# Fitting a nanobody to a bacterial MIP18 family-like protein

The surface this nanobody covers belongs to a bacterial MIP18 family-like domain-containing protein. It comprises an acidic loop, a neighbouring loop bearing threonine, proline and leucine, and a helix with both oily and polar side chains.

Target sequence: MHIEIDHSNPIALQVLQALKSVLDPELAISIVDLGLIYKIDIHNNKAVIIMTLTTMGCPLFSVMQQDIRQAALSVPEIQEAEIQLTFSPPWSPDKMSNNAKAQLGKF

Starting nanobody: QLQLVESGGGLVQAGGSLRLSCTASGSTRWMGWFRQGPGKEREFVAVIIWSSGKTYYVDSVKGRFTISRDNAKNTLYLQMNSLKSEDTAVYYCAAGGLRDYFTTYWGKGTRVTVSS

Co-folded model of the target and the binder:
Amino acid sequence: MHIEIDHSNPIALQVLQALKSVLDPELAISIVDLGLIYKIDIHNNKAVIIMTLTTMGCPLFSVMQQDIRQAALSVPEIQEAEIQLTFSPPWSPDKMSNNAKAQLGKF
Amino acid sequence: QLQLVESGGGLVQAGGSLRLSCTASGSTRWMGWFRQGPGKEREFVAVIIWSSGKTYYVDSVKGRFTISRDNAKNTLYLQMNSLKSEDTAVYYCAAGGLRDYFTTYWGKGTRVTVSS
């Protein structure tokens, strides 16, 4: 599991910590544990979250966006959250944590 | 295969109300409503996560639409109040099956027409 983040920025780390509690609505597994978060970028009071989905046609992406935005905005310094969807690279099961793999029974 | 059957669509005047129903043939992880207006792409309207009961809505319907469920009947409802002409669409029930990850099941849709 590899997230591009400035580890010296405490605001970015607080956003990451908040995202750990956000669950994929189809799988009920943390989006961080699923490996869906690729990058967290902080610009002044704005969090830019670059992420993917397990499938390109997920109908519940807007649900996930609502929860992600709420989590990012829970960090006091964050006044705006932008979610950018990418499939470059595409998601694969190898991006999951060992805990997420165990929950899905895939490994 | 999970089957979804919608009902409750019709013609209604602006400001009026309708209640949509959707019955699933088996257990689901989530159920929701999507709609497709004339010349538009299908858009998310509302969803309920079956295990938790947590609900989500698109901003344009908040305060006017209420999603709810009857667990015993595997039935989803959408109470639509204060209807606007912009709500005119075919409304589709959708669901994720209990063990069918990454598969979305769709109903055939029920038409809602809001006249001014």

Every structure and binding outcome here is computed rather than measured. Residues are numbered sequentially along each chain, not by an antibody scheme.

At the start, the binder's Arg29 and Trp30, in its first binding loop (CDR1), meet target Glu26. Its Lys54 and Tyr56, around the end of CDR2, face the helix, while Tyr101 and Phe102 in CDR3 rest on the target's loops. Each variant is made from the working design, the best so far, and compared with it.

## Variant 1

Q: Is the binder likely to gain or lose affinity with Trp30 to Gly and Tyr101 to Pro?

A: Likely neither, so the working design stands. Trp30 covers target Glu26, Pro59 and Leu60, whereas glycine only grazes Met56 and Gly57. Pro101 trades target Leu27 for Glu26 and a backbone hydrogen bond to Thr54. The binder sits differently, which may offset the missing rings.

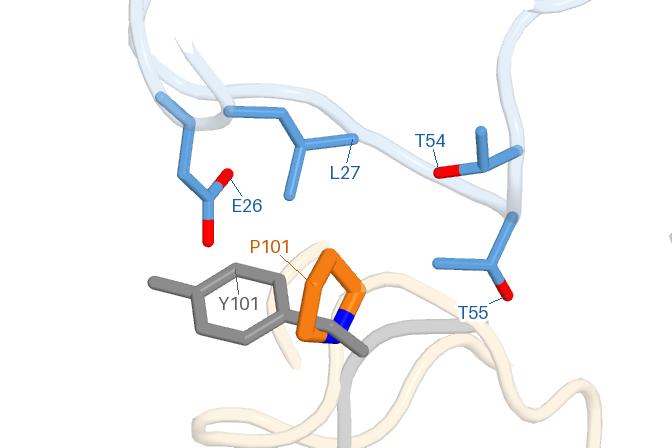
Tyr101 to Pro near target Glu26, Leu27 and Thr54, with the old binder laid onto the new pose (old side chain gray, new orange, target blue). These views use one predicted model apiece and draw its polar contacts as dashes; only those that persist from model to model count as bonds in the text.

## Variant 2

Q: Is Phe102 to Glu a favourable substitution?

A: Yes, it is predicted to be favourable and is carried forward. Phenylalanine lies against target Thr54 and Thr55. Glutamate keeps only Thr55, while binder Trp30 gains a hydrogen bond to target Glu26. The benefit may therefore be indirect.

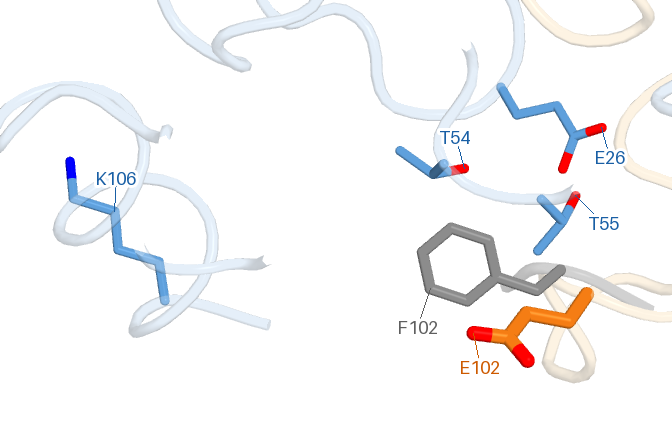
Phe102 to Glu beside target Glu26, Thr54 and Thr55.

## Variant 3

Q: If we change Tyr56 to Lys, do we lose affinity?

A: Yes, predicted affinity falls sharply. Tyrosine lies across target Val63, Gln66 and Asp67 and hydrogen-bonds to Asp67. With lysine, the binder cannot be placed reliably. A positive charge near that aspartate apparently cannot replace the ring and its hydroxyl.

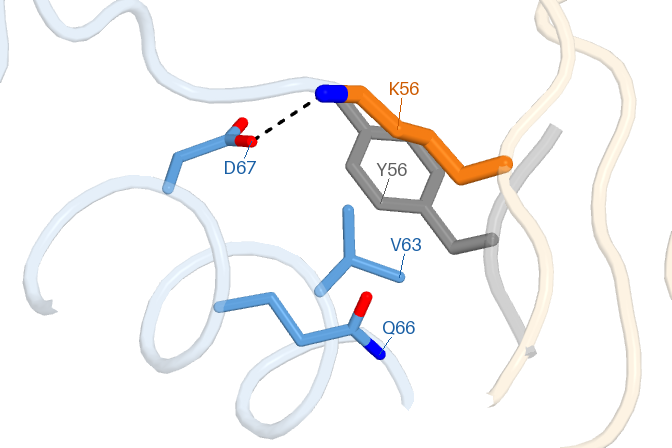
Tyr56 to Lys beside target Val63, Gln66 and Asp67.

## Variant 4

Q: Up, down or flat: binding after Tyr56 to Trp and Tyr101 to Leu?

A: Far down, in the prediction. The tyrosines normally meet the target's helix and Leu27, but this variant has no dependable binding position. Tryptophan is bulkier and lacks the hydroxyl, so it may fit the helix poorly, though either substitution could contribute.

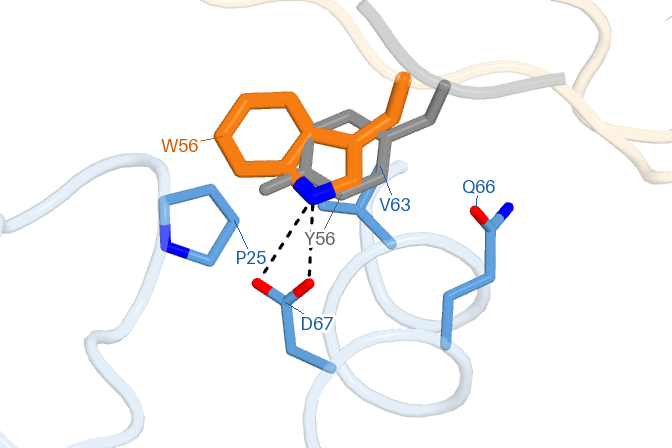
Tyr56 to Trp near target Pro25, Val63, Gln66 and Asp67.

## Variant 5

Q: After Ile49 to Phe and Tyr101 to Asn, does the binder attach better?

A: No, it is expected to attach about as before, and neither is kept. In CDR2, Ile49 only brushes target Pro25, while phenylalanine rests against Pro25, Leu60 and Val63. Asn101 still meets target Leu27. The contacts do not explain why the added hydrophobic packing brings no net gain.

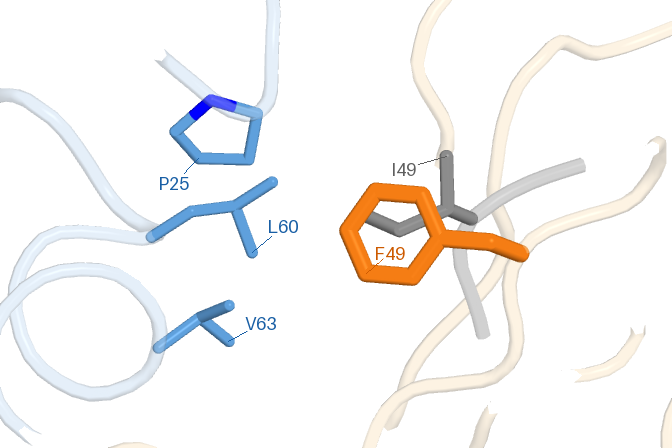
Ile49 to Phe among target Pro25, Leu60 and Val63.

## Variant 6

Q: If the working design acquires Trp30 to Ala, which way does binding move?

A: Most likely steeply downward. Tryptophan spans target Glu26, Pro59 and Leu60 and hydrogen-bonds to Glu26. With alanine, the modelled complex becomes uncertain, probably because a methyl group supplies neither the broad surface nor the hydrogen bond donor.

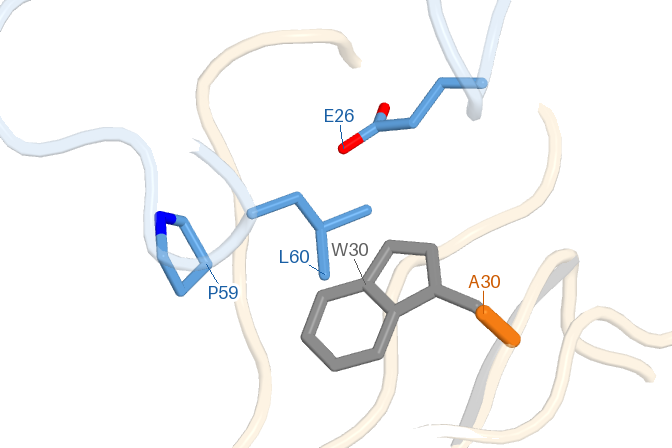
Trp30 to Ala, laid onto the earlier pose, with target Glu26, Pro59 and Leu60.

## Variant 7

Q: Are Tyr101 to His and Glu102 to Leu likely to raise or lower affinity?

A: Neither: predicted affinity holds, and the working design stays. Packing against target Leu27 and Thr55 gives way to glancing contacts with Glu26, Leu27 and Thr54. Binder Arg29 also loses the salt bridge it makes to target Glu26 in the working design. Why these losses cost so little is unclear.

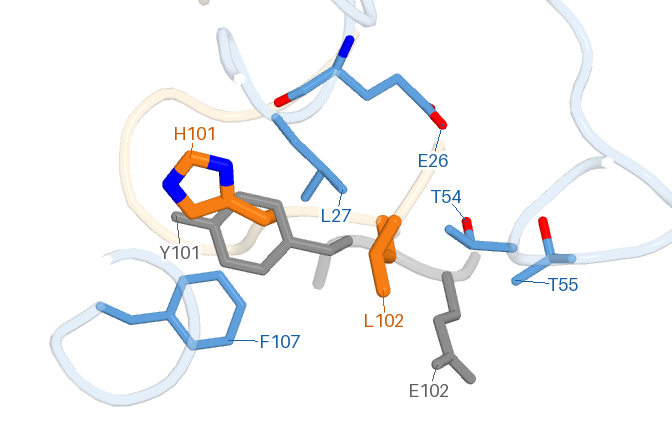
Tyr101 to His and Glu102 to Leu near target Glu26, Leu27, Thr54 and Thr55.

## Variant 8

Q: Do Arg29 to Tyr and Trp30 to Leu favour binding?

A: No, the pair is computed to be unfavourable. The salt bridge and hydrogen bond to target Glu26 disappear and the binder shifts. Tyr29 now meets target Cys58, Pro59 and Phe61, and Leu30 meets target Met56 and Leu85. These oily contacts seem a poor exchange for the original arrangement.

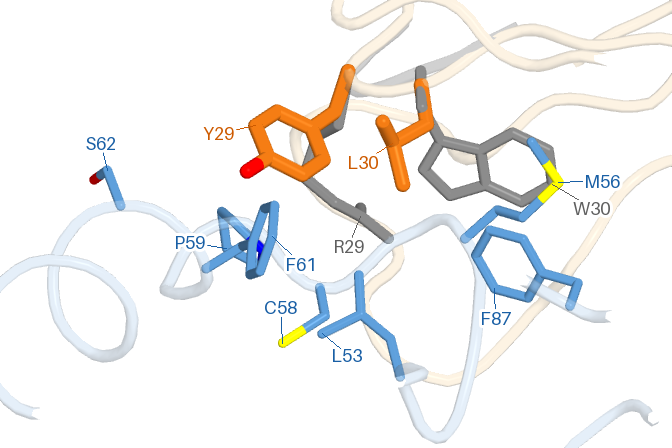
Arg29 to Tyr and Trp30 to Leu near target Met56, Cys58, Pro59 and Phe61, with the old binder laid onto the new pose.

## Variant 9

Q: Do we lose affinity with Tyr56 to Leu and Tyr101 to Phe?

A: Yes, a large loss is predicted, and no trustworthy complex emerges. Phenylalanine retains a ring that could meet target Leu27. Leucine has neither tyrosine's flat face for the helix nor its hydroxyl for target Asp67, making it the likelier cause.

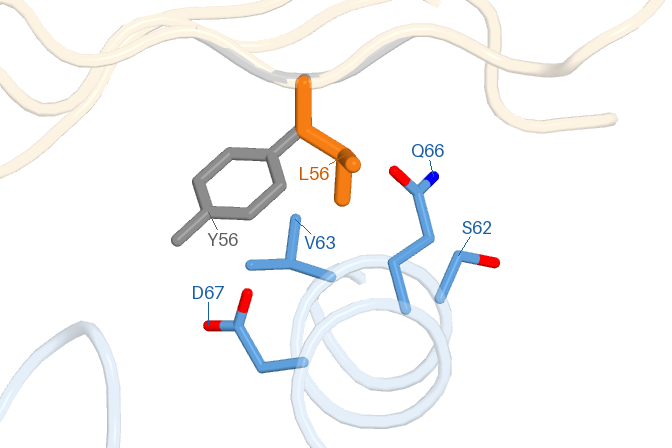
Tyr56 to Leu, laid onto the earlier pose, with target Val63, Gln66 and Asp67.

## Variant 10

Q: Is binding up, down or flat after Glu102 to Asn?

A: Flat, as modelled, so glutamate stays. Both side chains lean on target Thr55, suggesting that the binder does not need a negative charge here.

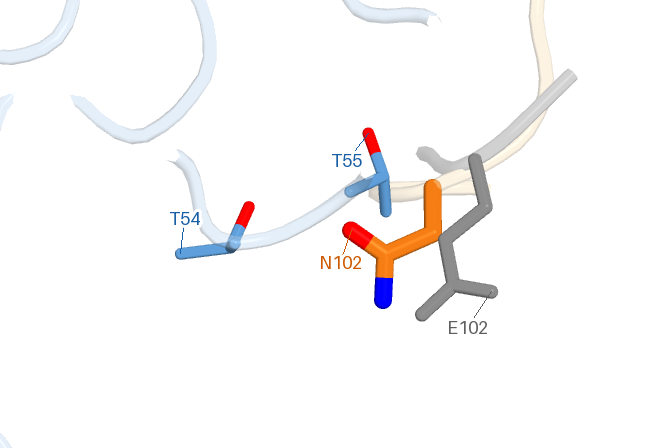
Glu102 to Asn beside target Thr54 and Thr55.

## Variant 11

Q: Does the binder attach better with Arg29 to Asn and Trp30 to Tyr?

A: No, it is predicted to attach less well. Asn29 hardly reaches target Glu26, arginine's salt bridge partner. Tyr30 keeps target Glu26 and Leu60 but loses Pro59 and the hydrogen bond. Both smaller side chains may loosen the hold on the loops.

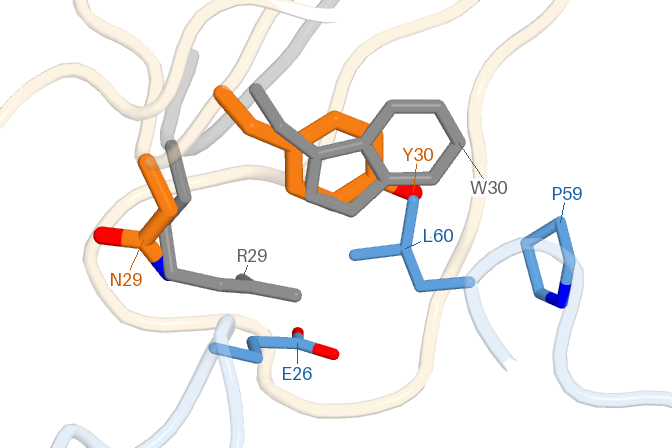
Arg29 to Asn and Trp30 to Tyr near target Glu26, Pro59 and Leu60.

## Variant 12

Q: Where would binding move with Trp30 to Tyr and Glu102 to Phe?

A: Far downward, the prediction says. The binder's placement is too uncertain to assign new contacts. The pair removes the tryptophan that bonds to target Glu26 and reverses the helpful substitution beside target Thr55, so both may contribute.

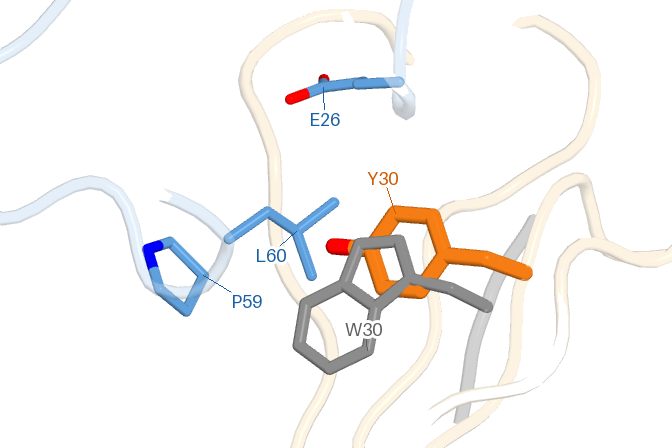
Trp30 to Tyr beside target Glu26, Pro59 and Leu60.

## Variant 13

Q: Should we expect a gain or loss of affinity from Tyr56 to Asn and Tyr101 to Arg?

A: A large loss is expected. On the target helix, Asn56 retains only Val63, and binder Lys54 loses its salt bridge to target Asp67. Arg101 leaves target Leu27 to pair with Glu26, while binder Trp30 loses its hydrogen bond there. New packing by binder Val47 and Ile49 apparently cannot compensate.

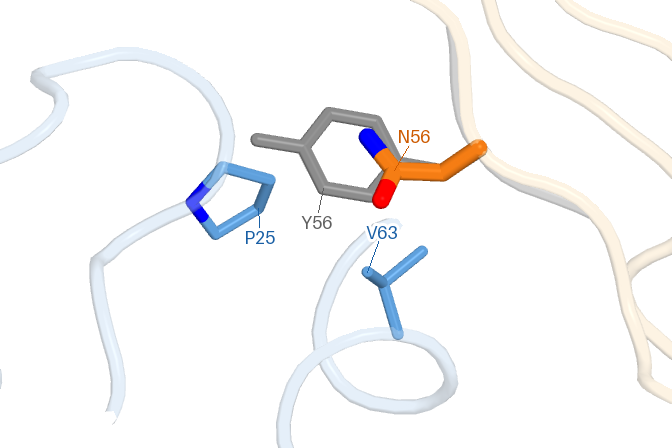
Tyr56 to Asn near target Pro25 and Val63, with the old binder laid onto the new pose.

## Variant 14

Q: Are Arg29 to Ile and Tyr101 to Phe favourable together?

A: Yes, predicted binding improves, and both join the working design. Ile29 replaces the salt bridge to target Glu26 with packing, and Phe101 touches Glu26 as well as Leu27. Binder Val47 gains contact with target Leu60, and binder Glu102 hydrogen-bonds to target Thr54. A closer fit may outweigh the lost charge pair, though neither substitution can be credited alone.

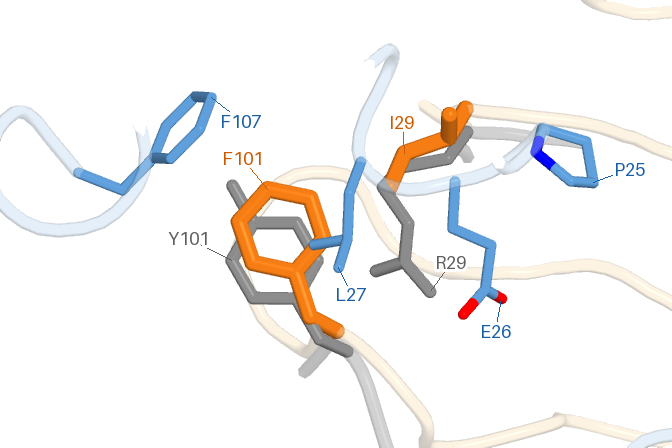
Arg29 to Ile and Tyr101 to Phe near target Pro25, Glu26, Leu27 and Phe107.

## Variant 15

Q: If we change Ile29 to Arg and Tyr56 to Ala, do we lose affinity?

A: Yes, computed affinity drops a long way, with no convincing placement of the binder. Arg29 is accommodated beside target Glu26 in earlier designs, so suspicion falls mainly on alanine, which is probably too short to span target Val63, Gln66 and Asp67.

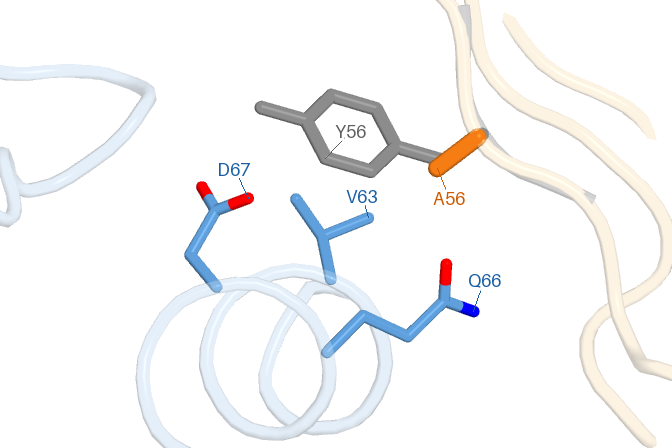
Tyr56 to Ala, laid onto the earlier pose, with target Val63, Gln66 and Asp67.

## Variant 16

Q: Up, down or flat after Gly96 to Pro?

A: Predicted binding is sharply down. This CDR3 glycine only skims target Glu26, and proline makes no consistent contact. Yet binder Val47 loses target Val63, Tyr56 loses target Gln66, and Glu102 loses its hydrogen bond to target Thr54. Proline's restricted backbone may reshape the loop and disturb the wider interface.

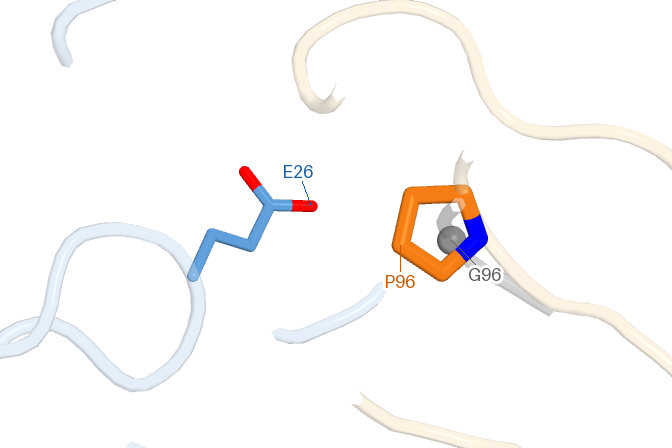
Gly96 to Pro near target Glu26.

## Variant 17

Q: After Phe101 to Tyr and Glu102 to Arg, does the binder attach better?

A: Yes, it is predicted to attach better, and both are kept. Like glutamate, Arg102 hydrogen-bonds to target Thr54 and, through its backbone, to Glu26. It gives up target Thr55 but adds salt bridges to Asp24 and Glu26 and packing against Leu27 and Thr54. Tyr101 keeps target Leu27 and exchanges Glu26 for Phe107. Matching the acidic loop's charge is a plausible explanation, although arginine is not tested alone.

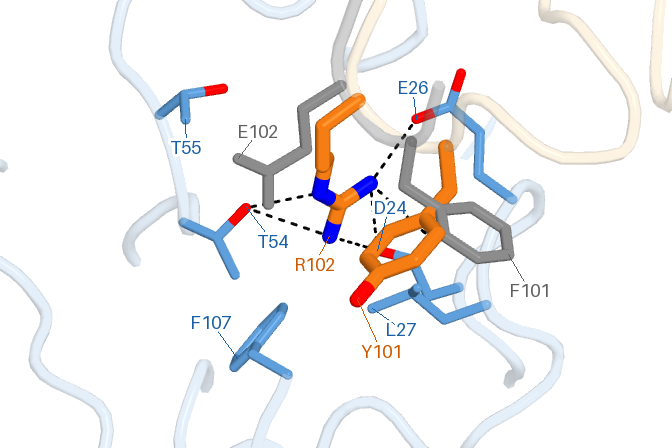
Phe101 to Tyr and Glu102 to Arg among target Asp24, Glu26, Leu27, Thr54 and Phe107.

## What this target wants

Variant 17 is the best design overall, with far better predicted binding than the start. Its net substitutions are Arg29 to Ile and Phe102 to Arg.

Final nanobody: QLQLVESGGGLVQAGGSLRLSCTASGSTIWMGWFRQGPGKEREFVAVIIWSSGKTYYVDSVKGRFTISRDNAKNTLYLQMNSLKSEDTAVYYCAAGGLRDYRTTYWGKGTRVTVSS

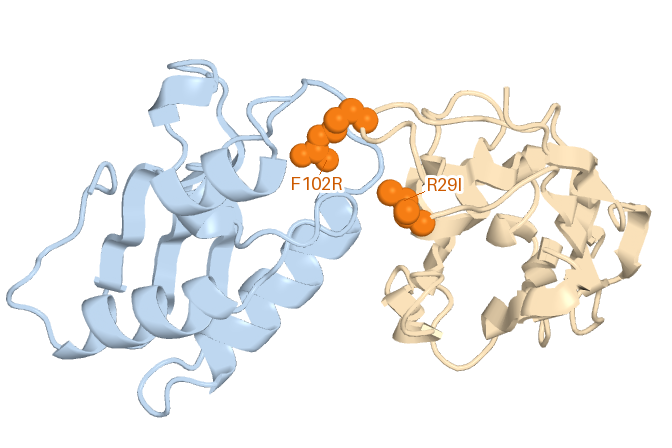
The final complex, with the target pale blue, the binder pale orange, and the changed side chains, Ile29 and Arg102, as orange spheres.

The predictions favour two aromatic anchors that also donate hydrogen bonds: Trp30 against target Glu26, Pro59 and Leu60, and Tyr56 against target Val63, Gln66 and Asp67. Binder Phe34, Phe44, Val47 and Thr104 add packing around target Pro59, Leu60 and Val63, while Lys54 and the Tyr57 backbone make polar links to the helix.

At the acidic loop, the favoured combination is isoleucine at binder position 29, tyrosine at the fairly tolerant position 101, and a long, positive arginine at 102.

The predictions argue against proline at 96 and against replacing Tyr56, since every variant lacking it fares far worse. They also discourage shrinking Trp30: the only variant that holds level without it adopts a different pose.